Client: A phenylalanine on one of the target's strands sits in the middle of this site, ringed by nonpolar binder side chains. The target is a bacterial DUF4258 domain-containing protein, or possibly one domain of it: MSIAPDFIRNGIEKQTYEISLHADDERIADGLTISELEFALSQGKILEQYPNDPRGESCLTVGFTHDGIPVHVVCGKSPSGHLILVTVYIPTMPK

The starting design is a 69-residue minibinder with three helices: NRPFDELTPEEKRIFVRVFKRMIRRVRAIYARTGPPTKADFRRQFRQFKRDLARELGESEENIDEFFAQ

Modelled complex:
Amino acid sequence: MSIAPDFIRNGIEKQTYEISLHADDERIADGLTISELEFALSQGKILEQYPNDPRGESCLTVGFTHDGIPVHVVCGKSPSGHLILVTVYIPTMPK
Amino acid sequence: NRPFDELTPEEKRIFVRVFKRMIRRVRAIYARTGPPTKADFRRQFRQFKRDLARELGESEENIDEFFAQ
């Protein structure tokens, strides 16, 4: 099983997605607004699928903000069946 | 529009290669002058799109549209 691109786009468009505490902490630490995150994710590309993760299927995405800032998001499915953002990071940041 | 988020394995390899090149350029800016400005990111993103178009064999217009929507 894999995460479909439409599942991600629909989660953003319908505003049904969830953000884990870890991902939200990462977003805030990187200075990324919710609007920037949603823009990058809605236009994102799936780079890897993790269909056999014991914690559930997930995928790695890349997207860009309007200003061209690259954003990685690890997307999964929550227990409710909604898109959940598990990890959010900007790969150009030194950390 | 071709669904770019459904890249073939070869296209995905090219995307990752070009993306890593952009990341190295941005990290080099960070190391030299500190946090990149929005202008720096816009310039590097434009270069990334040009490189991607060339290496995928796509027009720059198609690549621009892919990231606009």

Consultant: Every structure and every effect on binding discussed here is computed rather than measured. Each mutant is built on the best design so far and compared with it.

Client: What does F15V do, in the binder's first helix?

Consultant: Computed binding goes down sharply. F15 lies against the target's L47 and V62, two nonpolar strand residues, and with valine the binder cannot be placed reliably. The shorter side chain probably fails to reach that patch, so F15 stays.

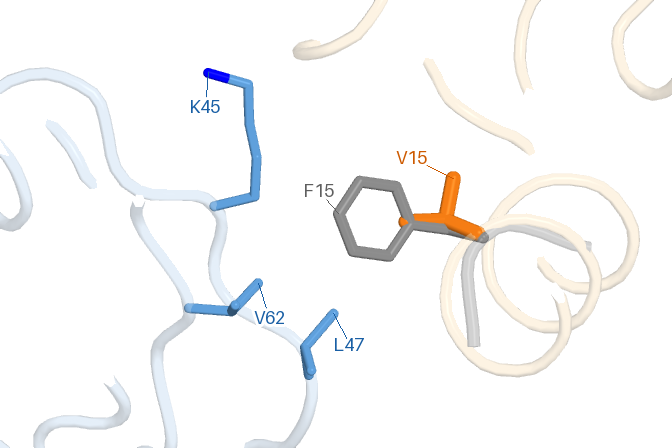
F15V laid onto the earlier pose, with the old side chain gray, the new one orange and target residues K45, L47 and V62 blue. In every panel, a dashed line is a polar contact in that particular model; a bond that most other predictions lack is treated as absent in the text.

Client: And F66E, in the third helix?

Consultant: This mutant is a far poorer predicted binder. F66 rests on the target's K45, whereas the glutamate version has no dependable pose. An acid might seem a natural partner for lysine, but the ring probably covers the lysine's hydrocarbon stem, which glutamate would do badly. F66 is kept.

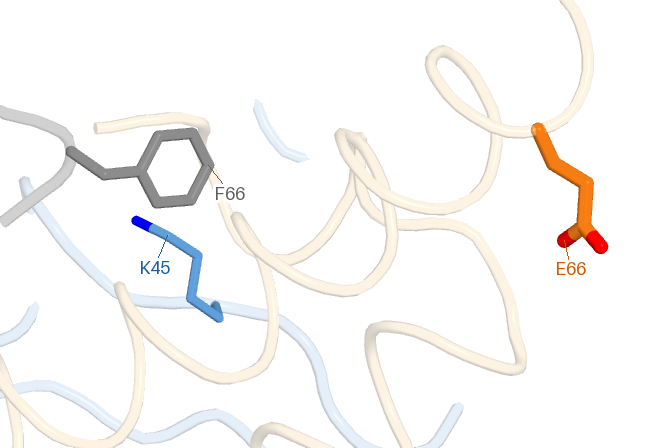
F66E laid onto the earlier pose beside target K45.

Client: How does F41Y fare, in the second helix?

Consultant: Computed binding goes up, and the swap is carried forward. Tyrosine keeps the phenylalanine's contacts with target G68, I69 and P70, and also touches T92 and hydrogen-bonds to it. The hydroxyl seems to add a polar link without sacrificing the ring's fit. Elsewhere, binder D5 loses touch with target P5, and binder F66 with target K45.

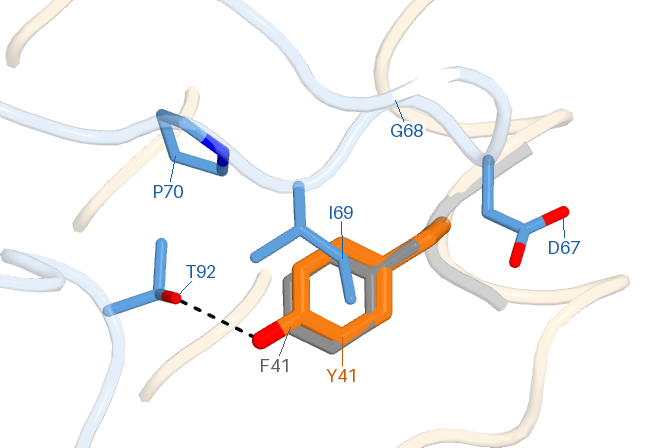
F41Y among target D67, G68, I69, P70 and T92.

Client: What about Y30R in the first helix together with F67M in the third?

Consultant: The pair makes a better predicted binder, and both are kept. Like the tyrosine, R30 lies along target M93 and P94, but it adds a hydrogen bond to the backbone of T92. M67 takes over the old ring's contact with F64, the target's central phenylalanine. Binder F4 gains target I46 and binder F66 regains K45, while binder R27 comes off T92. The new hydrogen bond may help, but neither swap can be credited alone.

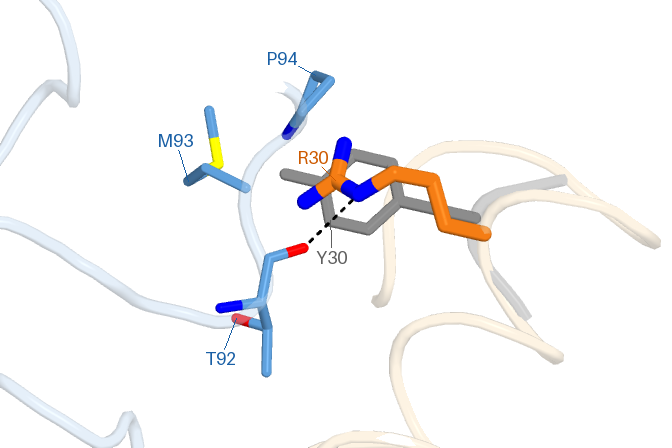
Y30R beside target T92, M93 and P94.

Client: What happens with K38E, in the second helix?

Consultant: Computed binding drops steeply. K38 forms a salt bridge with D67 in a target loop, and the mutant yields no trustworthy complex. Glutamate would both remove that pairing and put two negative charges close together, a likely cause. The lysine remains.

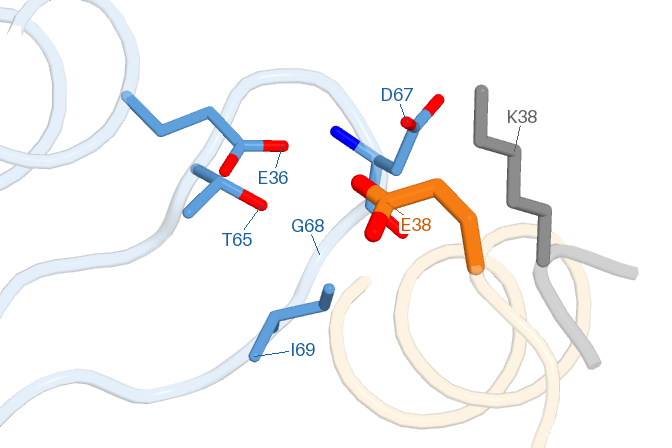
K38E laid onto the earlier pose near target E36, D67 and neighbouring loop residues.

Client: And R27K, in the first helix?

Consultant: Computed binding is about unchanged, so R27 stays. Arginine hydrogen-bonds to the backbone of target P91 but also sits near the target's positively charged K95. Lysine only grazes P91 and T92. Losing the bond may be offset by less repulsion, or the bond may simply be worth little.

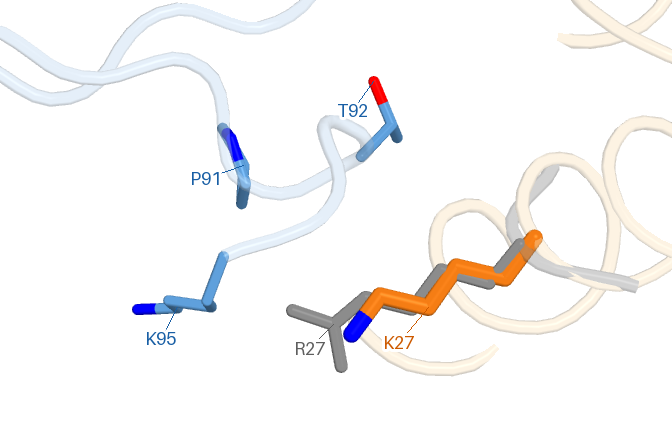
R27K with target P91, T92 and K95.

Client: What comes of A68N, in the third helix?

Consultant: It is neither a better nor a poorer predicted binder. Alanine and asparagine both just brush the target's Q43, so the added amide apparently finds no useful partner. The best design so far keeps A68.

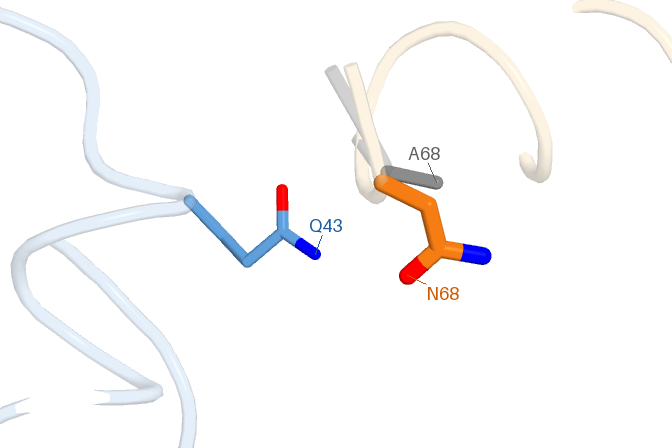
A68N next to target Q43.

Client: How about V26N, in the first helix?

Consultant: Computed binding goes down a long way, and V26 is retained. The contacts don't explain it: both residues touch target T92, and the mutant even adds contacts from binder M22 to target P70 and from binder Q69 to target R9. Possibly asparagine suits the helix poorly, or its amide is shielded from water without gaining a hydrogen bond.

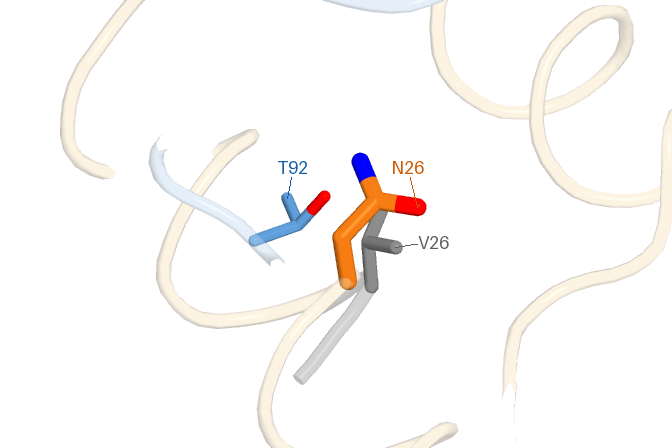
V26N against target T92.

Client: And V26L combined with R42M, in the second helix?

Consultant: Together they give a much poorer predicted binder, with no reliable pose, and neither is kept. In the best design so far, V26 touches target T92, while R42 holds target D67 through packing, a salt bridge and a hydrogen bond between backbones. Methionine cannot form the salt bridge, which makes it a suspect, though this mutant alone cannot separate the swaps.

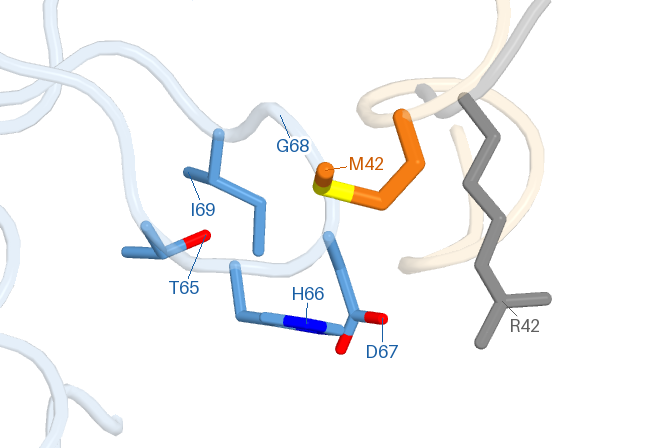
R42M laid onto the earlier pose beside target residues T65 to I69, including D67.

Client: What does N1M do, in the binder's opening loop?

Consultant: Computed binding rises, and M1 joins the best design so far. Neither residue has a lasting contact with the target. Binder D5 does regain target P5, so the loop may settle differently, but the contacts offer no direct explanation.

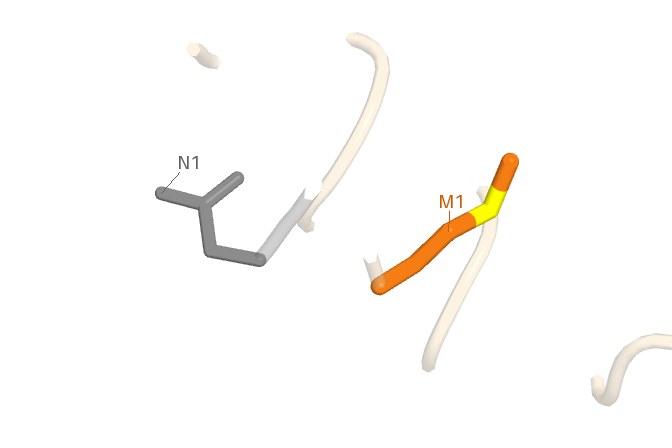
N1M, with no target residue close enough to be drawn.

Client: And M22Y, in the first helix?

Consultant: Computed binding holds level. Methionine touches target F64; tyrosine does too, while reaching P70 and hydrogen-bonding to the backbone of G68. However, binder Y41 loses its own contact with G68, so the two tyrosines may compete for the same stretch of target. M22 stays.

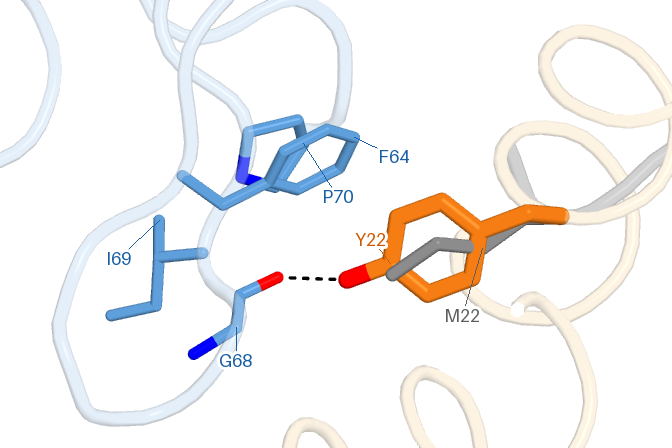
M22Y with target F64, G68, I69 and P70.

Client: What about V26Q and R30D together, a turn apart on that helix?

Consultant: That mutant is a poorer predicted binder and is set aside. Glutamine touches target T92 as valine does. Aspartate only skims T92, giving up the arginine's backbone hydrogen bond and its contacts with M93 and P94. Binder Y41 also stops packing against T92, though binder M22 gains P70. A short acid cannot replace arginine's reach or donate its hydrogen bond, but the glutamine may share the blame.

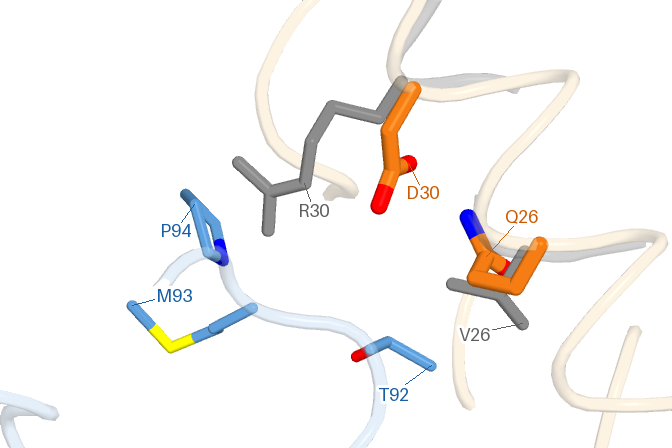
R30D and V26Q beside target T92, M93 and P94.

Client: How does F48Y fare, in the second helix?

Consultant: Computed binding falls heavily, so F48 is kept. Its ring meets the target's F64, and with tyrosine no convincing complex emerges. The same change finds a hydrogen-bond partner at binder position 41, but here it probably pushes a hydroxyl into tight, nonpolar surroundings.

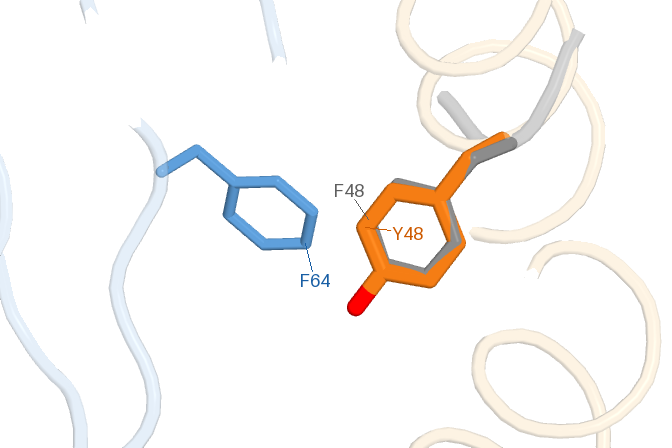
F48Y laid onto the earlier pose against target F64.

Client: And R27E in the first helix with A68M in the third?

Consultant: There is no real change in computed binding, and neither is adopted. Glutamate trades the arginine's hydrogen bond to target P91 for contact with T92. Methionine settles against target F39 and Q43, where alanine hardly reaches, while binder Y41 loses its packing on T92. Gains and losses may cancel, or both swaps may matter little.

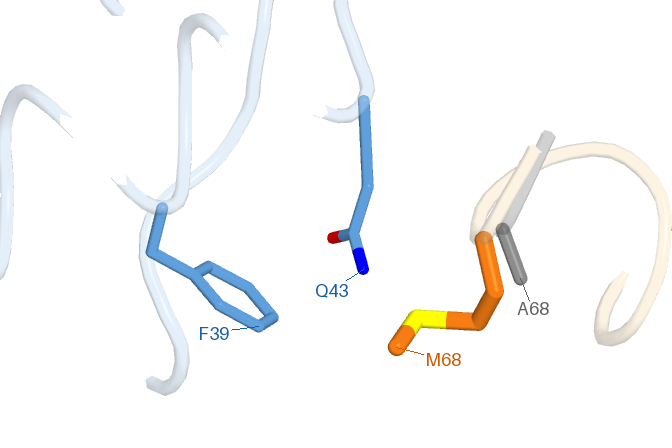
A68M with target F39 and Q43.

Client: What happens with F4W, in the opening loop?

Consultant: It is an equally good predicted binder, or nearly so, and F4 stays. Both rings cover target K45, I46 and L47. Tryptophan adds a hydrogen bond to the backbone of I46, but binder D5 slips off target P5. There seems to be room for the larger ring, with no net benefit.

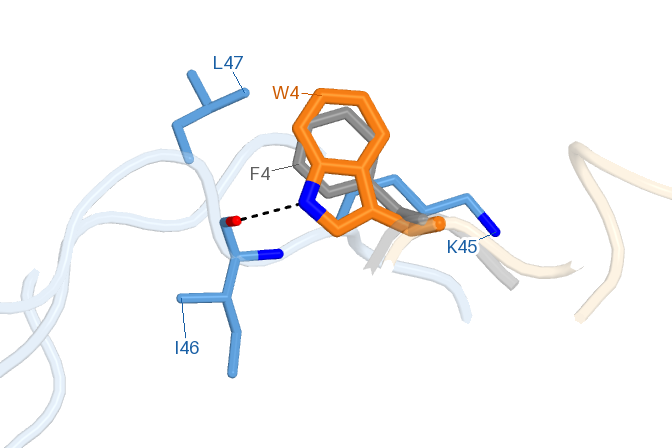
F4W over target K45, I46 and L47.

Client: And K38R, in the second helix?

Consultant: Computed binding stays about where it is, so K38 remains. Arginine preserves the salt bridge to target D67, adds another to E36 and touches I69. Set beside K38E, this suggests that positive charge is what counts, and that a further salt bridge adds little, perhaps because water competes for it.

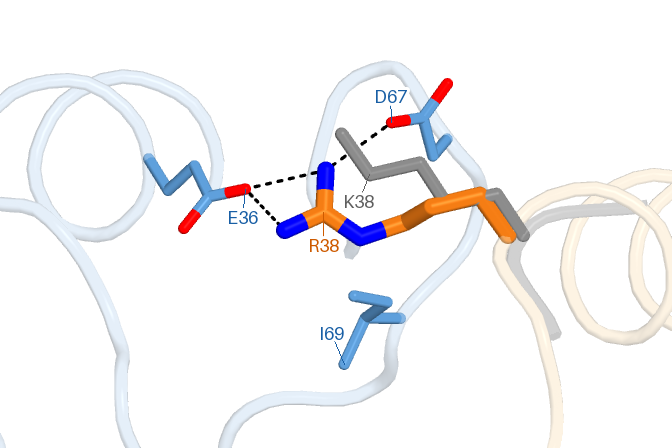
K38R with target E36, D67 and I69.

Client: What does V26L do by itself?

Consultant: Computed binding is much the same, and V26 is kept. Leucine touches target T92 as valine does, although binder Y41 loses its packing there. Since leucine is tolerated here, the large drop with V26L and R42M together most likely comes from losing R42.

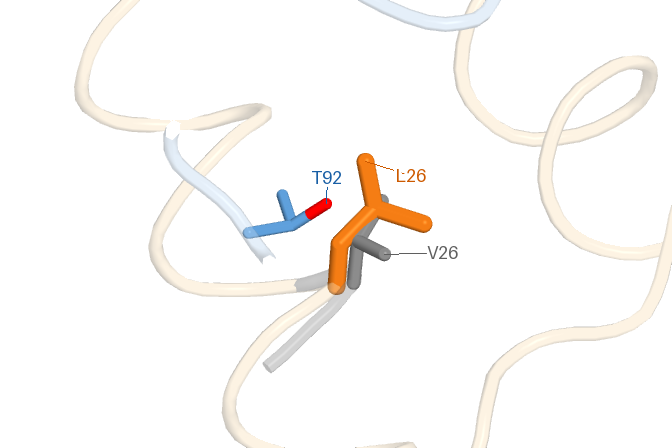
V26L against target T92.

Client: Which design comes out best overall?

Consultant: The one carrying N1M, Y30R, F41Y and F67M, a far better predicted binder than the start, with a confidently modelled interface: MRPFDELTPEEKRIFVRVFKRMIRRVRAIRARTGPPTKADYRRQFRQFKRDLARELGESEENIDEFMAQ

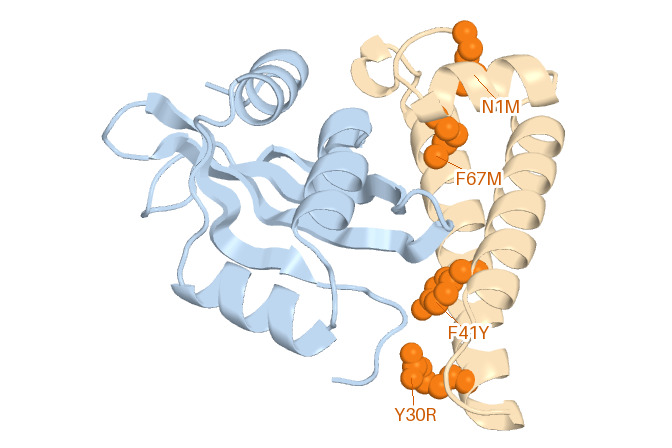
The whole final complex, with the target pale blue, the binder pale orange and the side chains changed by N1M, Y30R, F41Y and F67M as orange spheres.

Client: So what does this target want from a binder?

Consultant: The predictions favor nonpolar cover for its strands: binder F15 on target L47 and V62, F48 on F64, and F66 on K45. Binder F19, M22, F45 and M67 complete the ring around F64, though F19 and F45 are never varied. At target D67, they favor positive side chains, with lysine or arginine at binder position 38 and probably arginine at 42.

Around target T92, they favor a hydrogen-bonding tyrosine at binder position 41 and valine or leucine at 26. Arginine at 30 fits there too, though its gain is seen only alongside M67. Methionine at position 1 helps computed binding for no clear reason, while the swaps at 4, 22, 27 and 68 make little difference even when they add contacts.

The predictions argue against shrinking the binder's F15 to valine, adding a hydroxyl to F48, placing an acid at 38 or 66, or putting asparagine at 26.